The target was a bacterial DUSAM domain-containing protein.

Target sequence: MSEKIDWDPIRALARRVIREGAPLVLDDDVRALLRRTAREVGISDANAEQALSTEVGALELLRESSRRITDGSNRLMDALHRMYRHQKAGDFDSARQEMRDVLSVEVVPHYREVAEGQLEDLEDEP

Starting nanobody (VHH) sequence: QVQLQESGGGLVQPGGSLRLSCAASGFTIDDYSMSWVRQAPGEGREWVSYILRGAPLAYYADSVKGRFTIARDNVKNTLYLLMDSLKSDDTAVYYCARGRPGRLVIIDDEDFDVWGQGTQVTVSS

Here is the predicted structure of the unmutated complex.
Amino acid sequence: MSEKIDWDPIRALARRVIREGAPLVLDDDVRALLRRTAREVGISDANAEQALSTEVGALELLRESSRRITDGSNRLMDALHRMYRHQKAGDFDSARQEMRDVLSVEVVPHYREVAEGQLEDLEDEP
Amino acid sequence: QVQLQESGGGLVQPGGSLRLSCAASGFTIDDYSMSWVRQAPGEGREWVSYILRGAPLAYYADSVKGRFTIARDNVKNTLYLLMDSLKSDDTAVYYCARGRPGRLVIIDDEDFDVWGQGTQVTVSS
Repeated sequence: MSEKIDWDPIRALARRVIREGAPLVLDDDVRALLRRTAREVGISDANAEQALSTEVGALELLRESSRRITDGSNRLMDALHRMYRHQKAGDFDSARQEMRDVLSVEVVPHYREVAEGQLEDLEDEP
Repeated sequence: QVQLQESGGGLVQPGGSLRLSCAASGFTIDDYSMSWVRQAPGEGREWVSYILRGAPLAYYADSVKGRFTIARDNVKNTLYLLMDSLKSDDTAVYYCARGRPGRLVIIDDEDFDVWGQGTQVTVSS
């Protein structure tokens, strides 16, 4: 069952801490946010808990979660547009390959689900 | 009956901000990719931004990247365009448009099956 994903809170935290240099204060709400976001970007519960055991580890968890969100979004959206152009040209093999290429490297479950859905939709094409 | 109604346009100075709203009725907004498209006087339509159906993923035209934010409120069934750092080149009628069923990528006019009536944004000193 897919849960509704909201990354606005983690993006706001990353901006304050990583870009603006604010300290990462590990209160219960921030810990819960980091745990939830880690799961959403494909980091195991065990690795997330280990990271959260120190302030350095928590900061590294924030950085990696943010990287997966941003890099995965850019990769998927660029691939979707290349897929779209191939579809418009009638080149459905290349369109499918764009989604397979995403799946070969993507670890974020939600991004994988989008690519898999597009491959399934494209199965009905020549 | 399926409708899109834009609001929030107006006159603003360069560097200013506006929030456009697009109220959807007759369908669930999260089931479709949703877009903002603009048309300046004497120009063709220019795609501005869209948000994927069922996902918190958005894409922006290079001309607005970093200044505009598209957002969807599923409780209010409303699409938003938050516009910051407005420039005179942003002057246009802004339309909300719904992508055809099953489409994720919606950039060209043919990708849309429902259009709003538009709201005027004027950026002038």

All structures and binding effects described here, however plausible, were computed rather than measured.

## Trial 1: positions 58 and 112

The predicted effect of mutating the binder's alanine 58 to serine (CDR2) and phenylalanine 112 to alanine (CDR3) was favorable relative to the starting design. Ala58 had grazed target Met77, and Ser58 also brushed target Ser73. Position 112 made no steady target contact in either form. Elsewhere, binder Arg103 gained a hydrogen bond to target Tyr84, while some CDR2 packing was lost. Neither mutation could be credited alone, and both were carried forward in the reference, the best design so far.

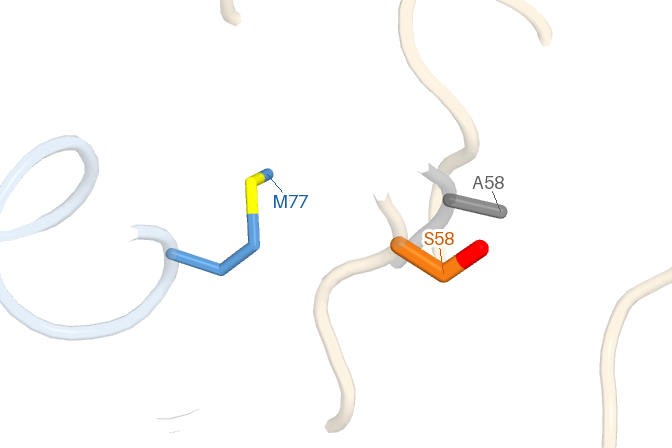
Alanine 58 to serine beside target Met77, with the old side chain gray, the new one orange and the target residue blue. The close-ups each come from a single predicted structure, whose polar contacts are dashed; only those that persist from model to model count as bonds in the text.

## Trial 2: position 107

With isoleucine 107 mutated to asparagine in CDR3, the binder was expected to bind far less tightly than the reference. Ile107 had rested against target His81, Tyr84, Arg85 and Lys88, whereas the variant could not be placed confidently. A polar amide probably suited these rings and long side-chain stems less well than a hydrocarbon did.

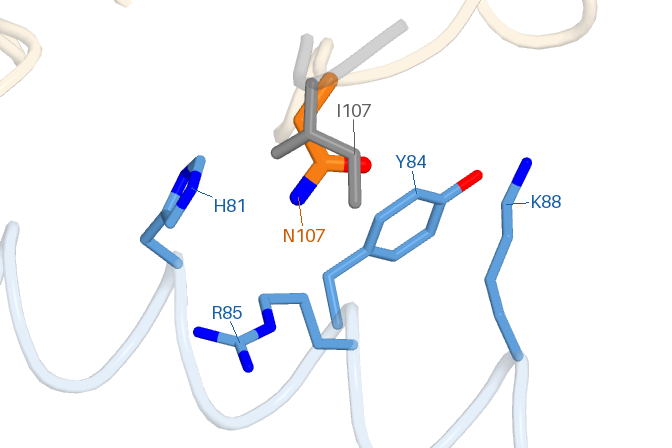
Isoleucine 107 to asparagine, with target His81, Tyr84, Arg85 and Lys88.

## Trial 3: position 58

In the serine 58 to leucine variant, the binder's modelled hold was weaker. The larger CDR2 residue replaced glancing contacts with packing against target Arg11 and a backbone hydrogen bond to target Ser73. Although binder Ile107 lost touch with target Lys88, the changes were mostly gains and did not explain the decline.

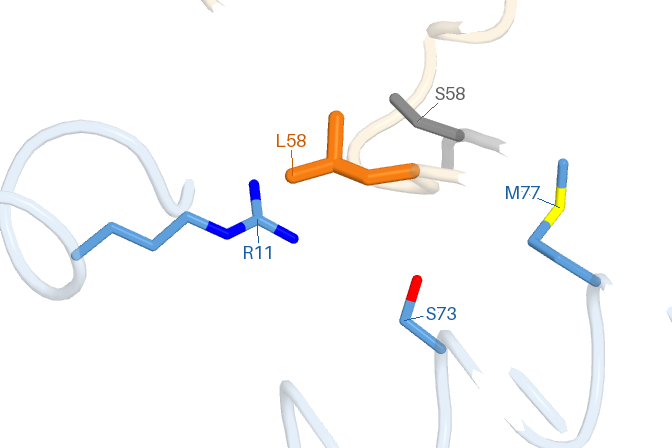
Serine 58 to leucine, with target Arg11, Ser73 and Met77.

## Trial 4: positions 105 and 107

With valine 105 to isoleucine and isoleucine 107 to tyrosine both present in CDR3, the hold was predicted to loosen. Ile105 reached target Leu80 as well as Tyr84. Tyr107 kept target His81, Tyr84 and Arg85 but lost Lys88, and binder Arg103 stopped packing against target Tyr84. The bulkier pair may have fitted this helix less well.

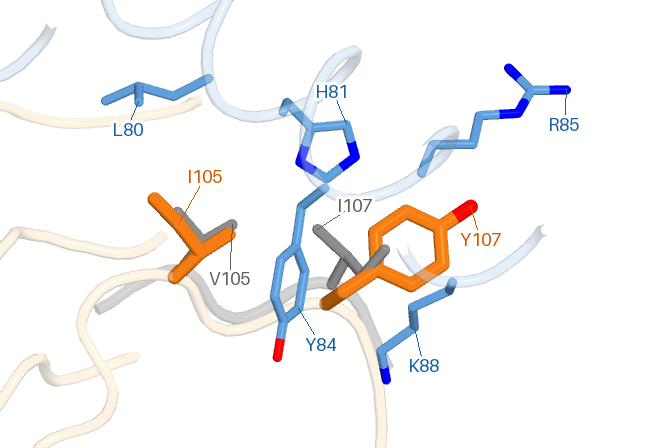
Valine 105 to isoleucine and isoleucine 107 to tyrosine, with target Leu80, His81, Tyr84, Arg85 and Lys88.

## Trial 5: position 106

The isoleucine 106 to valine variant's predicted engagement with the target intensified. Neither CDR3 side chain touched the target steadily, so the effect was probably indirect. Binder Leu52 and Ala55 regained packing against target Leu80 and His110, respectively, and binder Tyr59 formed a hydrogen bond to target Asp78, although binder Tyr50 and Arg103 lost hydrogen bonds. This variant became the reference.

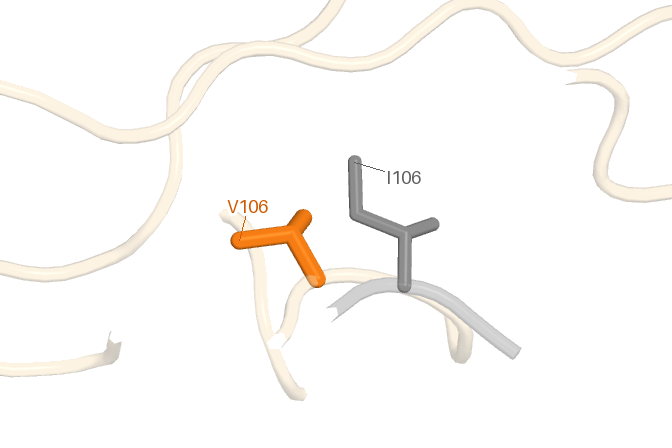
Isoleucine 106 to valine, with no target residue near enough to draw.

## Trial 6: position 58

The computed effect of serine 58 to lysine on binding was detrimental. Both CDR2 side chains only skimmed target Met77, while binder Asp30 lost packing against target Lys4. The local contacts offered no explanation, though the leucine and lysine results together suggested a preference for a small residue.

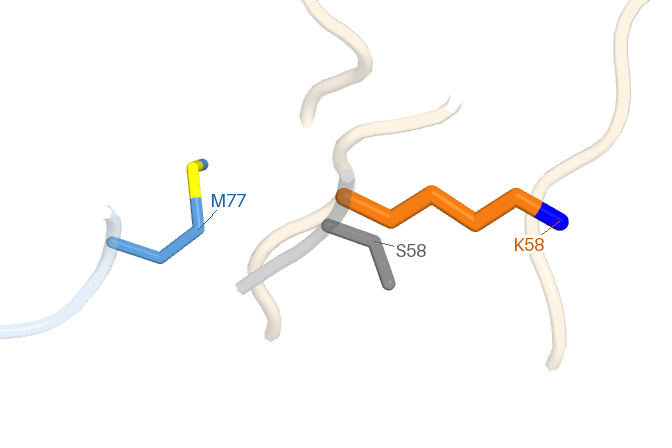
Serine 58 to lysine beside target Met77.

## Trial 7: position 56

The proline 56 to serine variant was expected to bind about as well as the reference. In CDR2, Pro56 had lightly touched target Ile5, Trp7 and Arg11. Ser56 made no lasting contact, and binder Ala55 no longer leaned on target His110. These losses apparently cost little, and the reference kept proline.

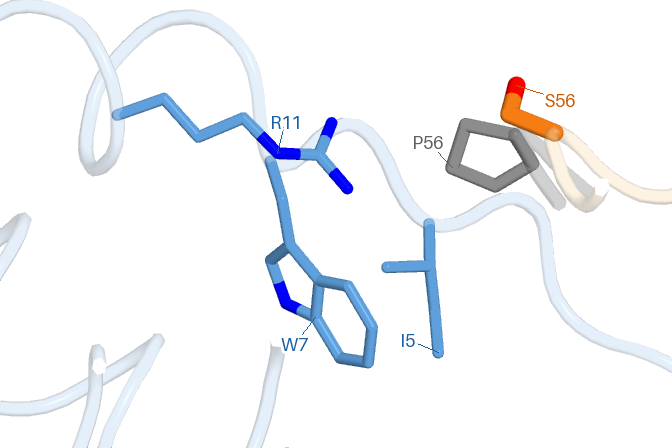
Proline 56 to serine, with target Ile5, Trp7 and Arg11.

## Trial 8: positions 107 and 111

In the variant combining isoleucine 107 to phenylalanine with aspartate 111 to glycine, the predicted hold was far weaker. Both original CDR3 residues had lain against target Tyr84, with binder Asp111 also hydrogen-bonding to it. No reliable bound arrangement emerged for the variant. Glycine removed the carboxylate and may have loosened the loop, but its effect could not be separated from that of phenylalanine.

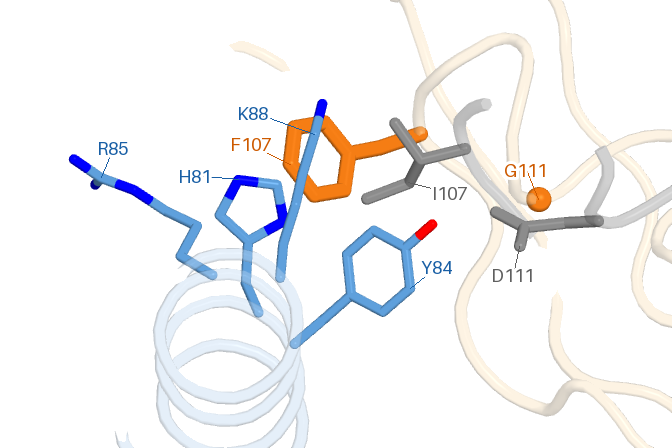
Isoleucine 107 to phenylalanine and aspartate 111 to glycine, with target His81, Tyr84, Arg85 and Lys88.

## Trial 9: positions 55 and 57

Once alanine 55 to asparagine and leucine 57 to valine were present in CDR2, the hold was predicted to loosen sharply. Ala55 had contacted target His110, and Leu57 had nestled against target Ser73, Met77 and Tyr111. The variant's placement was too uncertain to assign contacts. Valine may have been too short, asparagine too large, or both.

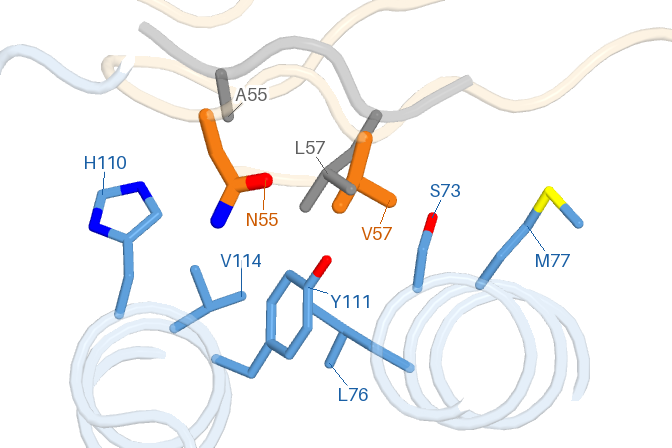
Alanine 55 to asparagine and leucine 57 to valine, with target residues including Ser73, Met77, His110 and Tyr111.

## Trial 10: position 50

The tyrosine 50 to asparagine variant's modelled engagement faded greatly. The CDR2 ring had packed against target Met77, whereas Asn50 only grazed Met77 and His81. Despite gains elsewhere in the loop, binder Leu52 lost target Leu80, and binder Tyr59 lost target Asp78. The ring probably both covered the nonpolar methionine and supported its own neighbors.

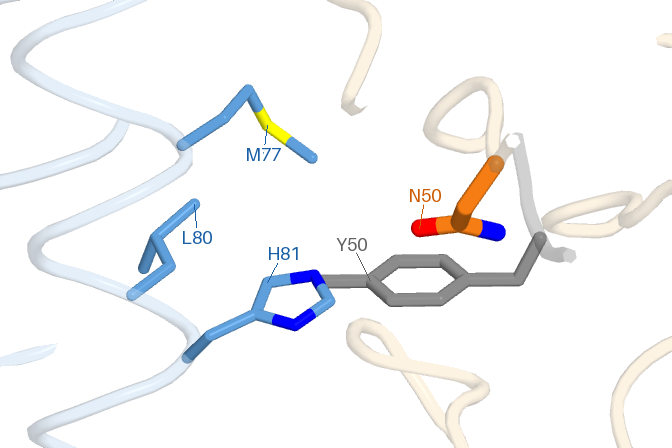
Tyrosine 50 to asparagine, with target Met77, Leu80 and His81.

## Trial 11: positions 107 and 111

The predicted effect of isoleucine 107 to glutamine with aspartate 111 to glycine was strongly detrimental. The original CDR3 side chains had gripped target Tyr84, and the variant gave no trustworthy complex. Glycine was shared with trial 8, but a polar amide at 107 had been damaging alone in trial 2, so either mutation could have been responsible.

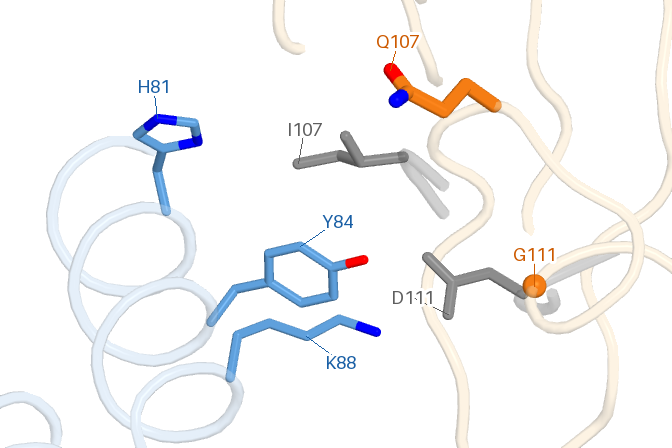
Isoleucine 107 to glutamine and aspartate 111 to glycine, laid onto the reference pose, with target His81, Tyr84 and Lys88.

## Trial 12: positions 56 and 104

The variant with proline 56 to valine (CDR2) and leucine 104 to tyrosine (CDR3) was expected to bind far less tightly than the reference. Of proline's faint contacts, Val56 retained only target Arg11. Leu104 had touched target Leu80 and Gln118, and Tyr104 exchanged Leu80 for target Val114. Losing the leucine pairing was a plausible cause, though neither mutation was tested alone.

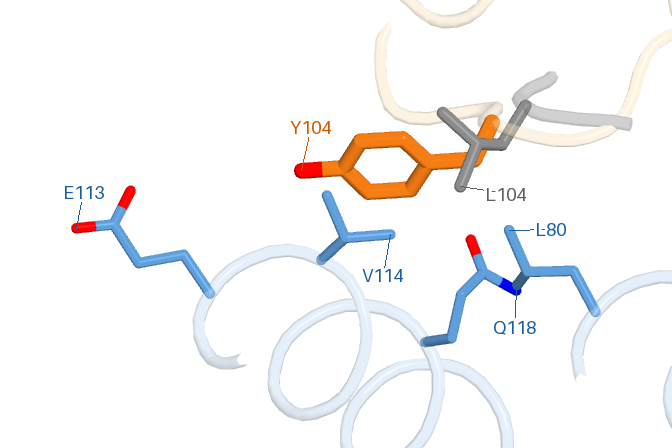
Leucine 104 to tyrosine, with target Leu80, Glu113, Val114 and Gln118.

## Trial 13: position 104

In the leucine 104 to glutamate variant, the computed hold was much weaker. The CDR3 side chain still met target Gln118 but no longer reached target Leu80. A carboxylate is costly to remove from water and probably made a poor substitute beside that nonpolar residue.

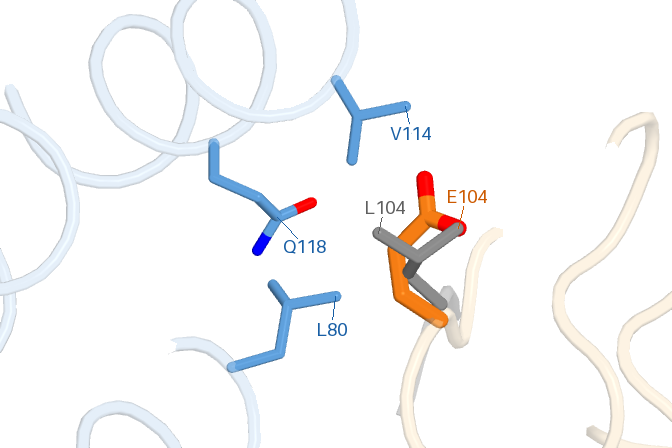
Leucine 104 to glutamate, with target Leu80, Val114 and Gln118.

## Trial 14: position 104

With leucine 104 mutated to aspartate, the hold was predicted to slacken greatly. Asp104 hydrogen-bonded to target Gln118 but gave up leucine's packing, and binder Leu52 also lost target Leu80. New salt bridges, from binder Lys65 to target Asp78 and from binder Asp111 to target Lys88, did not compensate. Every replacement at 104 had lost target Leu80, suggesting that this hydrophobic contact mattered.

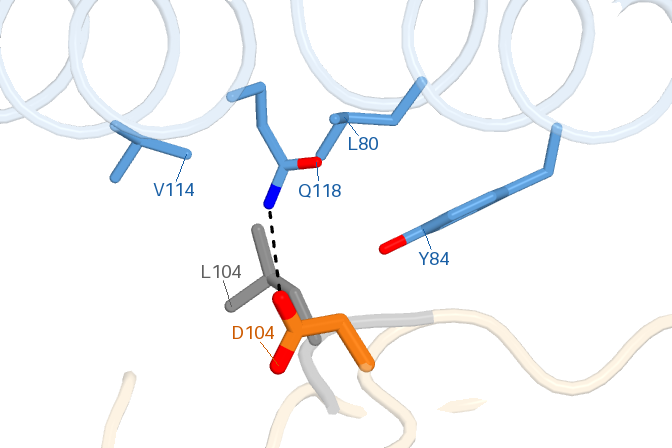
Leucine 104 to aspartate, with target Leu80, Tyr84, Val114 and Gln118.

## Trial 15: position 55

The alanine 55 to serine variant's predicted engagement grew stronger. Where Ala55 in CDR2 had simply rested against target His110, Ser55 formed a hydrogen bond, and binder Pro56 settled against target Ile5. The hydroxyl probably gave the histidine ring a polar partner with little added bulk. This variant became the reference.

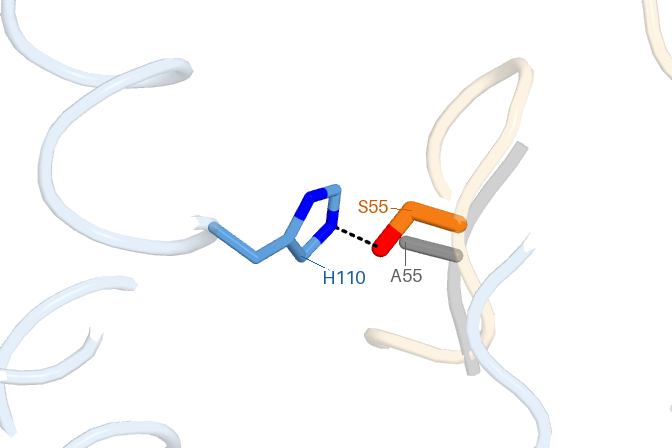
Alanine 55 to serine beside target His110.

## Trial 16: position 57

The modelled effect of leucine 57 to isoleucine in CDR2 was strongly detrimental. Ile57 kept target Ser73, Met77 and Tyr111 and added Trp7, so the contacts did not account for the result. Branching closer to the backbone may have strained the fit, a feature shared by the valine in trial 9.

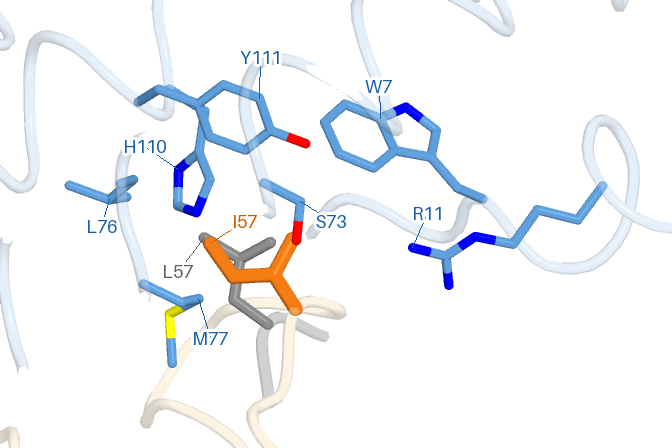
Leucine 57 to isoleucine, with target residues including Trp7, Ser73, Met77 and Tyr111.

## Trial 17: positions 30 and 107

The variant with aspartate 30 to arginine (CDR1) and isoleucine 107 to threonine (CDR3) was expected to bind less tightly than the reference. Arg30 touched target Lys4 but replaced a salt bridge with a pairing of like charges. The smaller Thr107 scarcely reached target Tyr84, against which isoleucine had packed. Either loss could have contributed.

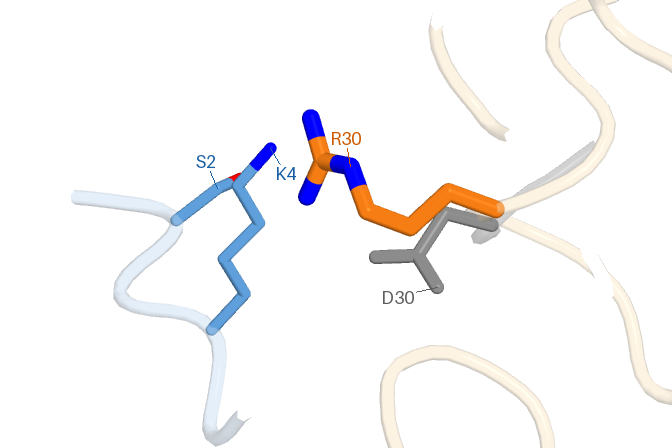
Aspartate 30 to arginine, with target Ser2 and Lys4.

## Trial 18: positions 50 and 59

In the CDR2 variant with tyrosine 50 to aspartate and tyrosine 59 to lysine, the predicted hold was far weaker. Asp50 lost target Met77 and only brushed His81. Lys59 kept target Met77 and His81 and replaced the hydrogen bond to Asp78 with a salt bridge. The binder shifted, and its Asp108 lost a hydrogen bond to target Tyr84. The new charge pair apparently could not offset the loss of the rings.

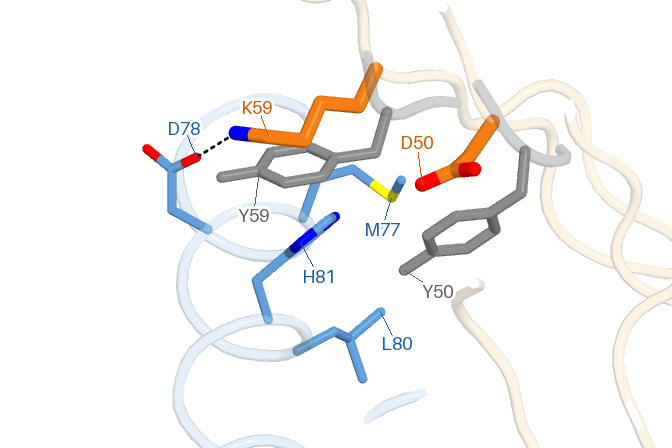
Tyrosine 50 to aspartate and tyrosine 59 to lysine, with target Met77, Asp78, Leu80 and His81.

## Final design

The trial 15 variant was best overall and was predicted to bind far better than the start. It carried alanine 55 to serine, alanine 58 to serine, isoleucine 106 to valine and phenylalanine 112 to alanine, and its interface was modelled with confidence.

Final sequence: QVQLQESGGGLVQPGGSLRLSCAASGFTIDDYSMSWVRQAPGEGREWVSYILRGSPLSYYADSVKGRFTIARDNVKNTLYLLMDSLKSDDTAVYYCARGRPGRLVVIDDEDADVWGQGTQVTVSS

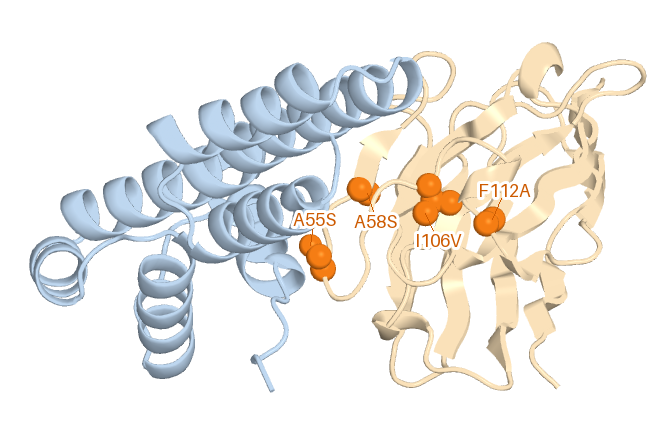
The final complex, with the target pale blue, the binder pale orange and side chains differing from the start as orange spheres.

## What the predictions favored

The predictions favored nonpolar cover for the target helix bearing Met77, Leu80 and Tyr84. On the binder, this meant an aromatic Tyr50, leucines at 57 and 104, and an aliphatic Ile107, alongside Leu52 and Val105. Small residues suited positions 55 and 58, with Ser55 hydrogen-bonding to target His110. Valine was preferred to isoleucine at 106, and position 56 tolerated serine.

Polar contacts completed the interface, although none of the following was tested alone: binder Tyr59 with target Asp78, binder Asp30 with target Lys4, binder Asp108 and Asp111 with target Tyr84, and binder Asp108 and Glu110 with target Lys88.

In the binder, the predictions argued against long side chains at 58, branching near the backbone at 57, and trading the packing at 50, 104 or 107 for an amide or a charge, even when new hydrogen bonds or salt bridges appeared.